# Mutational analysis of a minibinder against Klebsiella lysozyme

The target is a lysozyme from Klebsiella, with the sequence: MTITTLSLAGLRFIQQTQGLALLPYQDQFGQWRVGYGHAIDEYEKVTPITAELAMMLLTVDLLQCQQILQRRLVVELTQPQCDALLALVFSLDGSAQPELEAILRSLNSHNITQALAIWRKIDRDNAFRLQECEWFSQTS

The starting minibinder is: DIEEGMKKYLKALFKKMKGNNLDVDEFFKFLIRSMEEKMSEEKLEKIKELLEAIDETKSEEEFNELVAEFLKALNN

The predicted pose of the binder on its target:
């Protein structure tokens, strides 16, 4: 299984796109979050956290995203492609699941052009989608 | 209490790792790479020992004690 590794570069990309919050906050959809976009229940009153804890929270969340991709992908991808998909799954946080399914189906059929077309048009947090697609398309 | 809040996050985190069968060794290896220049070898070894003990323990009481130790080691 070739998509089993989160890379350090991919981690830094996701950190940069998510931003760091040491205090809990609500996003534009009312979801409570802390750290690098880690979802929390509003019953969990934690203020503040350290940058180290934020990193650990993100790492576990991304390893869960990795498990999701491992179950769904049957093709080999480059490291930038893997990292971009991890960023997508993480940032979607359960939204746009029909689109995610279509993207993964397209990749499994070796149709990268179709996968990216679907990806770029996801309306929720579209700026993230464009950055992810740029990362996915890297040759290195 | 801030410390108690961070312990709650860590407990939830480790329970998530165990409940989803996340690979603790993969987690540690990645954590080392992401934070290596910010931690001494002694600190990294202590964190690794605690992660392994947390993964292996089946006692709720021991789990809570190990999480408290983990937080202290992480913040040191």
């Amino acid at each position: 299984m070739t998509i089993t590794t989160l890379s350090l570069a991919g981690l830094r990309f996701i950190q940069q796109t998510q931003g760091l919050a040491l205090l809990p906050y609500q996003d534009q959809f009312g979801q409570w979050r802390v750290g690098y976009g880690h979802a929390i229940d509003e019953y969990e009153k934690v203020t503040p956290i350290t940058a180290e804890l934020a990193m650990m929270l993100l790492t576990v969340d991304l390893l869960q995203c990795q498990q999701i991709l491992q179950r769904r992908l049957v093709v080999e991808l480059t490291q930038p492609q893997c990292d971009a998909l991890l960023a997508l799954v993480f940032s979607l946080d359960g939204s746009a699941q029909p689109e995610l399914e279509a993207i993964l189906r397209s990749l499994n059929s070796h149709n990268i052009t179709q996968a990216l077309a679907i990806w770029r048009k996801i309306d929720r947090d579209n700026a993230f989608r464009l950055q992810e697609c740029e990362w996915f398309s890297q040759t290195s | 209490d801030i410390e108690e809040g961070m312990k709650k996050y860590l407990k939830a985190l480790f329970k998530k790792m165990k409940g989803n069968n996340l690979d603790v060794d993969e987690f540690f290896k990645f954590l080392i790479r992401s934070m290596e220049e910010k931690m001494s070898e002694e600190k990294l070894e202590k964190i690794k020992e605690l992660l392994e003990a947390i993964d292996e323990t089946k006692s709720e009481e021991e789990f809570n004690e190990l999480v408290a130790e983990f937080l202290k080691a992480l913040n040191n």

All structures and binding effects described here are computed, not measured.

(1) The first step applies M6K/M17V to the starting design, the initial reference. In helix 1, Met6 rests on the target's Thr50 and Leu53, and Met17 on its Val60. Predicted affinity falls sharply, and no reliable complex emerges. A charge beside Leu53 may be unfavorable, although the two mutations are not separated.

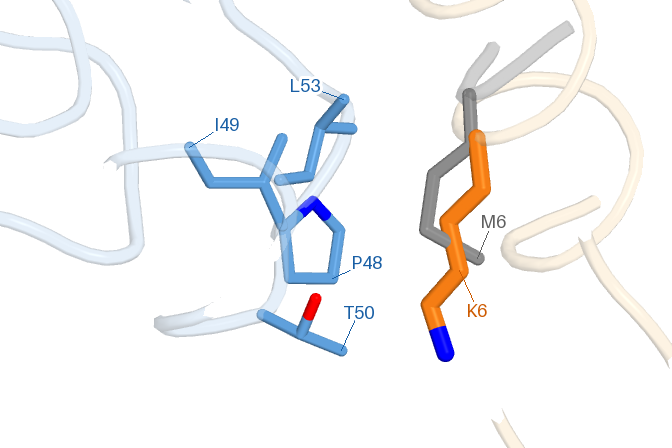
M6K near target Thr50 and Leu53, with the old side chain gray, the new one orange and target residues blue. Throughout, dashed lines are the polar contacts of just the one model drawn; a bond that most other predictions lack is treated as absent in the text.

(2) L31E/R33L alters helix 2, where Leu31 contacts target Met56 and Arg33 grazes target Leu6, Ser7 and Leu8. Predicted affinity is essentially unchanged, and the reference stays. Glu31 keeps the Met56 contact and hydrogen-bonds to target Thr59, while Leu33 only brushes Leu8. The new bond may offset the cost of partly burying a carboxylate.

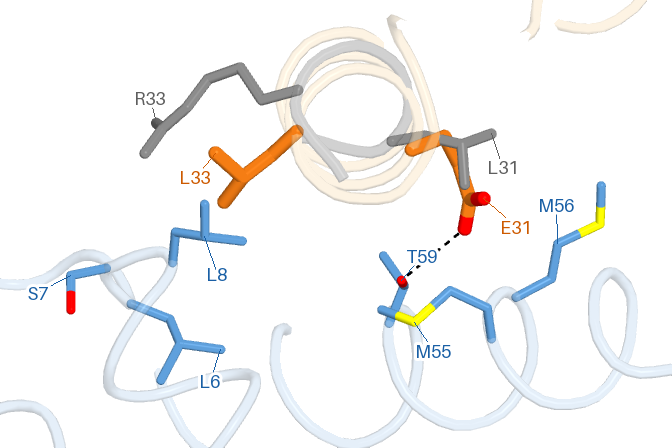
L31E/R33L with target Leu8, Met56 and Thr59.

(3) L10N replaces a leucine lying against the target's Leu53 and Met56. The variant is expected to be a much weaker binder. Asn10 finds no stable partner, and contacts gained elsewhere do not compensate. A short, polar amide is probably a poor cover for this hydrophobic patch.

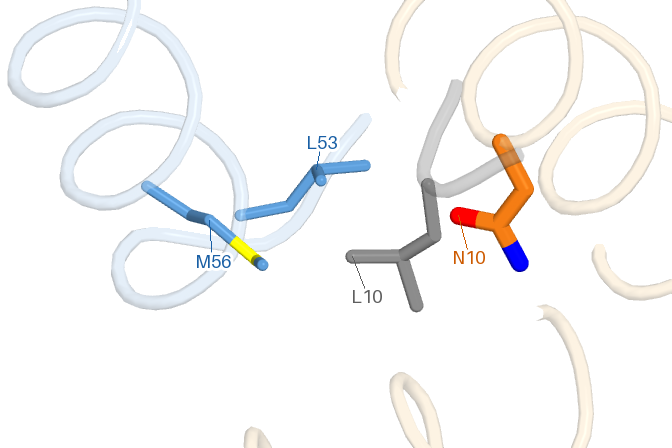
L10N with target Leu53 and Met56.

(4) In L13Y/E26K, the original Leu13 sits on target Met56, Leu57 and Val60, while Glu26 touches target Leu63 and hydrogen-bonds to Gln66. Predicted affinity drops steeply, leaving no dependable binding mode. Tyrosine may be too bulky for the site, or the charge reversal may be responsible.

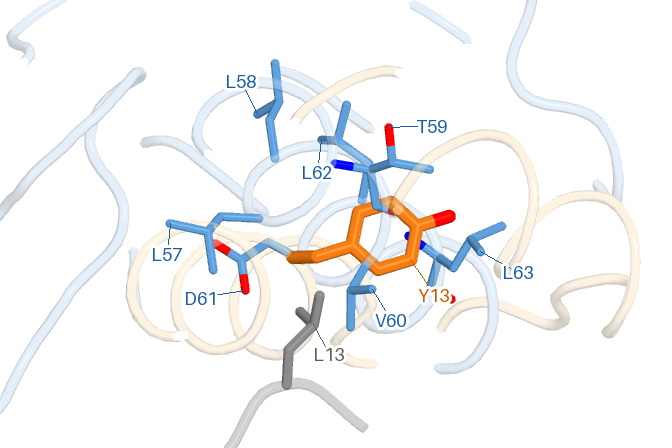
L13Y, overlaid on the earlier pose, near target Leu57 and Val60.

(5) G5V/Y9F changes a glycine with no persistent target contact and a tyrosine nestled among the target's Val34, Ile40, Ile49 and Leu53. A far weaker binder is predicted, and it cannot be placed with confidence. Either losing the hydroxyl or adding a β-branched side chain to the helix could explain this.

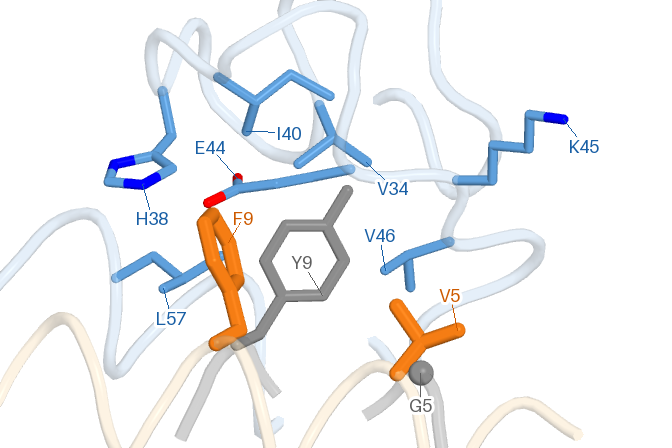
G5V/Y9F, overlaid on the earlier pose, near target Val34, His38 and Ile40.

(6) L22A/F30I shrinks loop residue Leu22, which meets target Leu63, Gln64 and Gln67, and Phe30, which meets target Leu6 and Thr59. Computed affinity falls greatly, with no trustworthy pose. Removing hydrophobic bulk at both sites may leave the loop and helix 2 poorly supported.

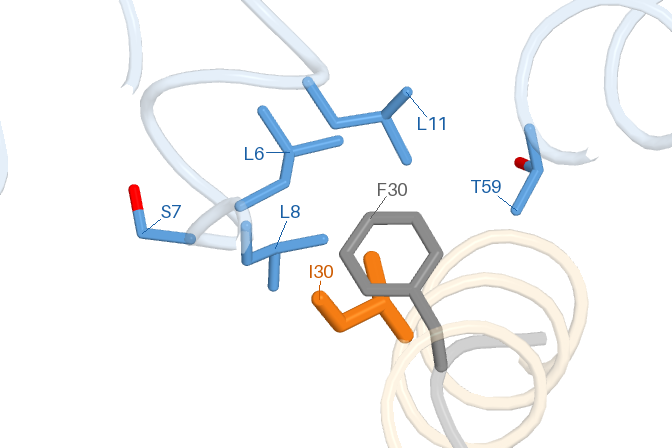
F30I near target Leu6 and Thr59.

(7) L22F/E26R changes two binder residues that share target Leu63, with Glu26 also bonded to Gln66. The result is expected to be a much weaker binder. The pose shifts: Phe22 has no lasting contact, Arg26 forms a salt bridge with target Glu44, and binder Tyr9 loses much of its packing. The new ion pair apparently cannot replace the original fit.

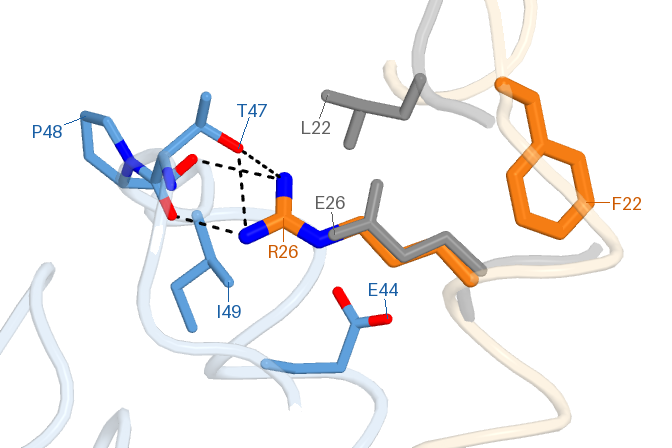
L22F/E26R with target Glu44, Thr47 and Pro48, the old binder overlaid on the new pose.

(8) K16L/E26H replaces Lys16, which forms a salt bridge with target Asp61 and a hydrogen bond with Gln64, along with Glu26, the partner of target Gln66. Predicted affinity falls heavily, and the placement is uncertain. Disturbing both polar links together may remove interactions that orient the helices.

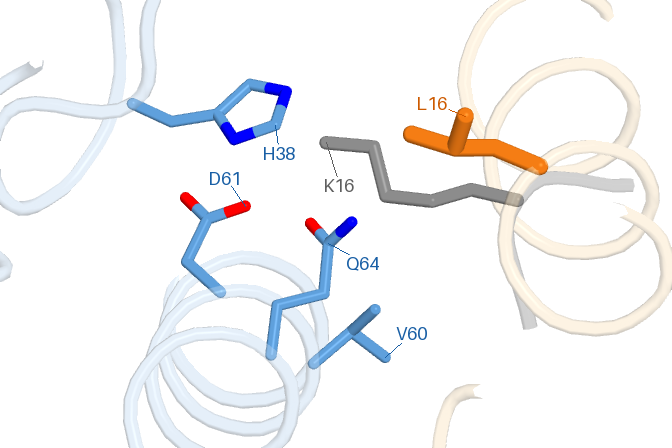
K16L, overlaid on the earlier pose, near target Asp61 and Gln64.

(9) R33M/F70L exchanges Arg33, at the fringe of target Leu6, Ser7 and Leu8, and Phe70, which reaches target Met56 from helix 4. Predicted affinity rises, and this variant becomes the reference. Met33 settles against Ser7 and Leu8, whereas Leu70 scarcely reaches Met56. A flexible, uncharged chain plausibly suits the Leu8 surface, though either mutation could contribute.

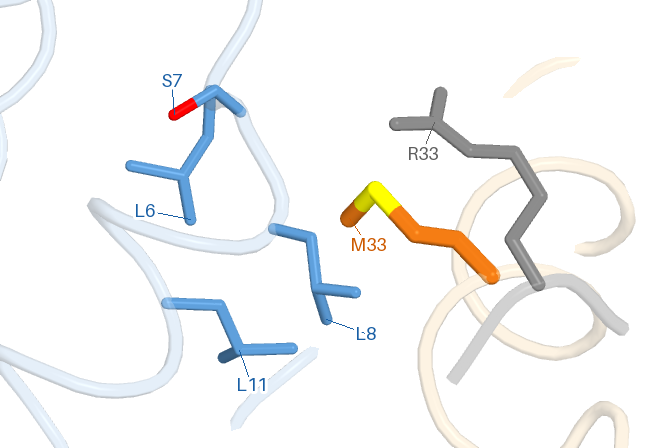
R33M with target Ser7 and Leu8.

(10) L22I swaps the loop leucine, in contact with target Leu63, Gln64 and Gln67, for its isomer. The variant is expected to be a stronger binder and is carried forward. Ile22 touches only Leu63, so contacts do not explain the gain. Its β-branch might favor a suitable loop conformation.

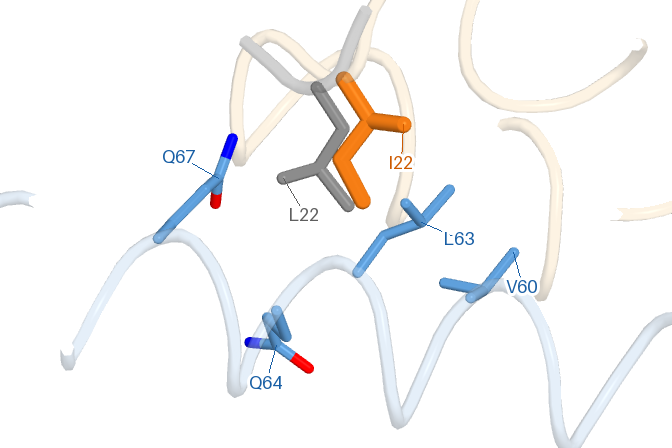
L22I with target Leu63, Gln64 and Gln67.

(11) I2K/F27P replaces Ile2, which leans on target Pro48, and Phe27, which spans target Met56, Thr59, Val60 and Leu63. Predicted affinity falls a long way. Lys2 moves to target Thr47, and Pro27 retains only Thr59 and Val60. Proline covers less surface and tends to distort helices, making it the likelier cause.

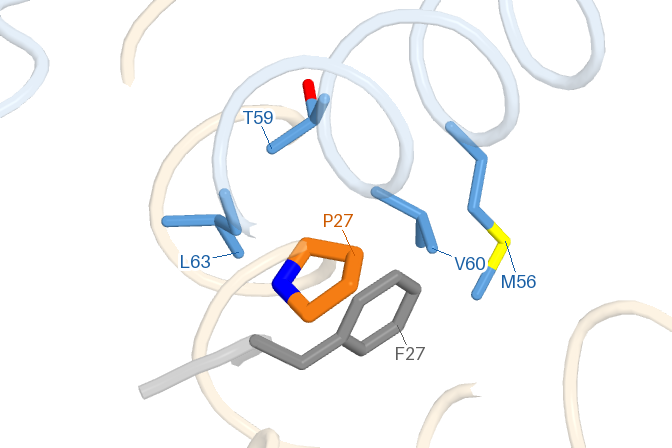
F27P with target Met56, Thr59, Val60 and Leu63.

(12) I22F/F30W enlarges Ile22, on target Leu63, and Phe30, which now contacts target Leu6, Leu11, Thr59, Leu62 and Leu63. A much weaker binder is expected. Phe22 spreads to target Val60, Gln64 and Gln67, while Trp30 trades Leu11 and Thr59 for Thr5 and Gln66. The larger rings may fit awkwardly despite their broad contact.

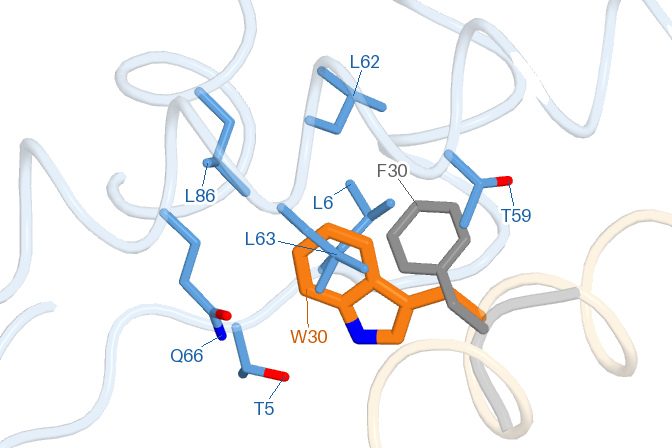
F30W with target Thr5, Leu6, Leu62 and Gln66.

(13) M17F puts a ring in place of the methionine resting on target Val60. Computed affinity declines sharply. Phe17 makes only glancing contact with Val60, and binder Leu10, Lys16 and Phe30 each lose some packing. The rigid ring probably unsettles the surrounding interface.

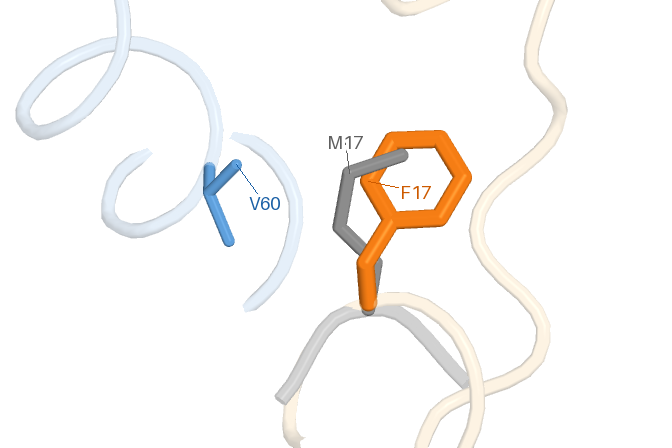
M17F with target Val60.

(14) F14I/K16L changes Phe14, which in this reference has no stable target contact, and Lys16, which touches target Val60 and bonds to Asp61 and Gln64. Predicted affinity holds about level, so the reference is kept. Ile14 stays off the target, and Leu16 retains only Val60. The lysine's polar bonds thus seem dispensable here, possibly helped by a new salt bridge from binder Lys43 to target Glu52. This casts suspicion on E26H in step 8.

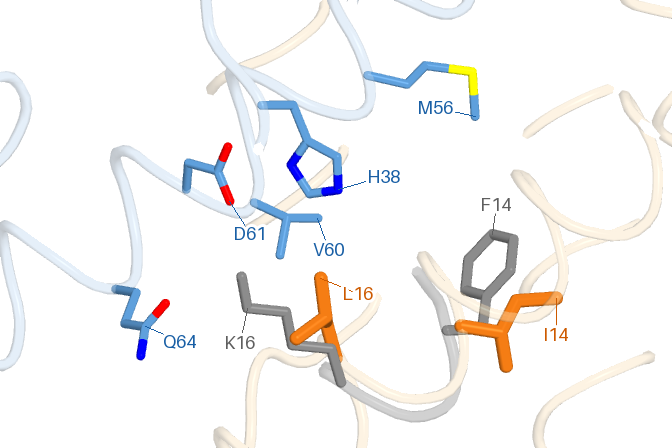
F14I/K16L with target Val60, Asp61 and Gln64.

(15) M6Q/F30Q replaces Met6, now on target Ile49 and Leu53, and Phe30, set among target Leu6, Leu11, Thr59, Leu62 and Leu63. Predicted affinity rises, giving a new reference. Gln6 keeps Leu53 and hydrogen-bonds to the backbone of target Pro48, while Gln30 keeps Thr59 and Leu63. Binder Leu31 and Met33 also gain target Met55 and Leu11, respectively. The new bond, a closer seating of helix 2, or both may account for the improvement.

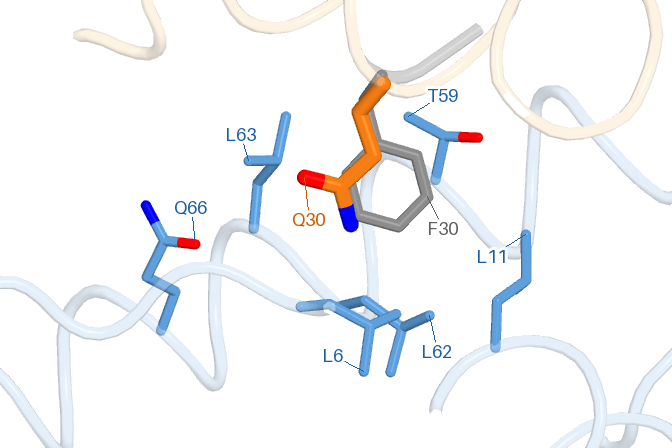
F30Q with target Leu11, Thr59 and Leu63.

(16) Q30L substitutes a hydrophobic side chain for the glutamine on target Thr59 and Leu63. The variant is expected to bind about equally well, and Gln30 is retained. Leu30 adds target Leu62 without evident benefit, suggesting that size and shape matter more here than polarity.

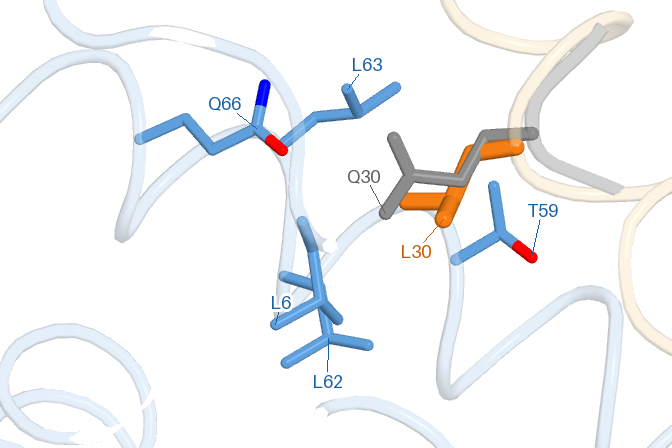
Q30L with target Thr59, Leu62 and Leu63.

(17) L31V shortens the leucine that contacts target Met55, Met56 and Thr59. A weaker binder is predicted. Val31 reaches only Thr59. Since glutamate kept the Met56 contact and was tolerated in step 2, reach may be the main requirement.

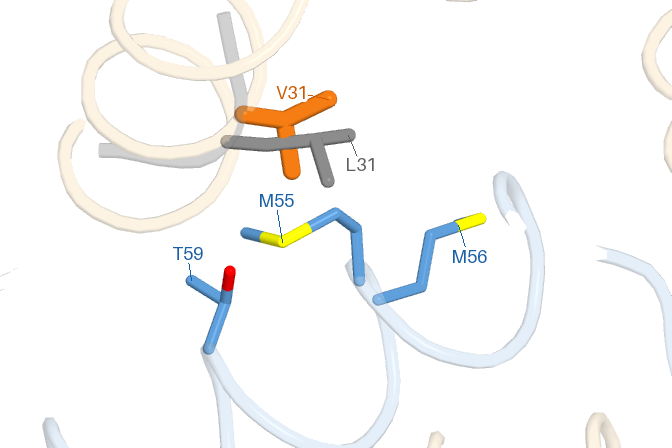
L31V with target Met55, Met56 and Thr59.

(18) M17V/M39H replaces the methionines touching target Val60 and, from a loop, target Glu52. Predicted affinity barely moves, and neither mutation is adopted. Both new residues keep those partners. Position 17 appears to accept a smaller aliphatic group, which points toward M6K as the problem in step 1.

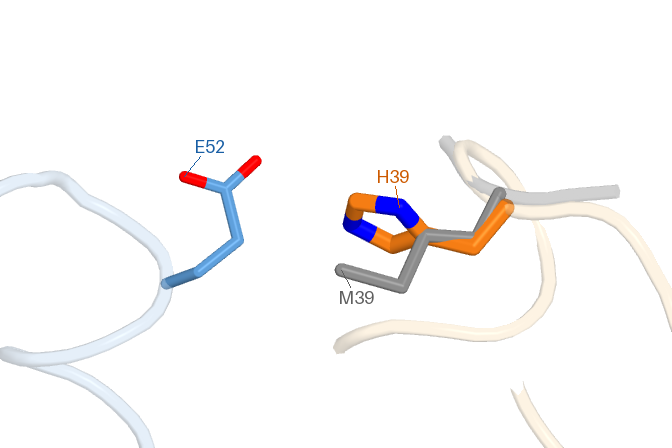
M39H with target Glu52.

(19) G5L/V67T changes Gly5, which just grazes target Thr47, and Val67, which has no persistent target contact. Predicted affinity falls markedly. Leu5 contacts Thr47 and Thr67 stays off the target, but binder Gln6 and Tyr9 lose their hydrogen bonds to the backbone of target Pro48 and Thr47. Leucine may push this loop away, although threonine could also disturb the binder's fold.

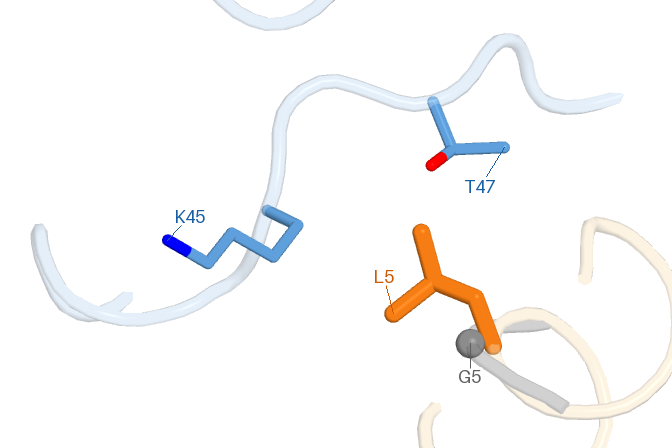
G5L with target Lys45 and Thr47.

The best design is the reference from step 15, which carries M6Q/L22I/F30Q/R33M/F70L and is expected to be a much stronger binder than the starting design, with a confidently modelled interface. Its sequence is: DIEEGQKKYLKALFKKMKGNNIDVDEFFKQLIMSMEEKMSEEKLEKIKELLEAIDETKSEEEFNELVAELLKALNN

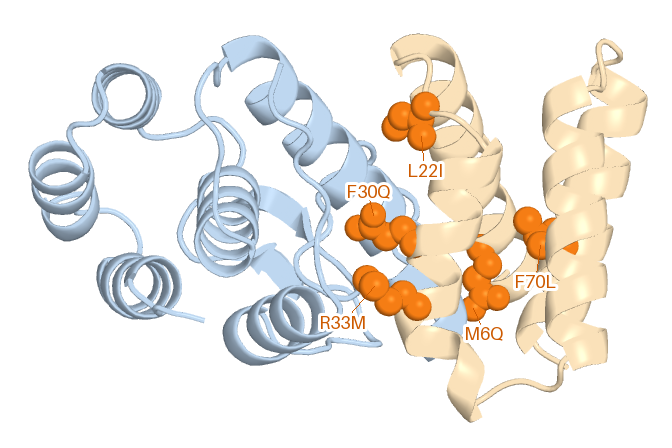
The final complex, with the target pale blue, the binder pale orange and side chains that differ from the start as orange spheres.

The predictions favor hydrophobic cover of the target helix running from Leu53 through Met56 and Val60 to Leu63. The binder supplies this with aliphatic residues at 10, 13 and 17, phenylalanine at 27, isoleucine at 22, and a side chain at 31 long enough to reach the target's methionines. At one edge, binder Gln6 and Tyr9 hydrogen-bond to the backbone of target Pro48 and Thr47. At another, binder Met33 covers target Leu8, and position 30 accepts glutamine or leucine. Binder Glu26, bonded to target Gln66, appears worth keeping, whereas the Lys16 salt bridge seems optional.

The clearest predicted penalties come from asparagine at binder position 10, phenylalanine at 17 and valine at 31. Evidence from paired mutations also argues, less firmly, against enlarging Gly5, placing lysine at 6, altering Tyr9, Leu13 or Glu26, introducing proline at 27, and using large rings at 22 or 30.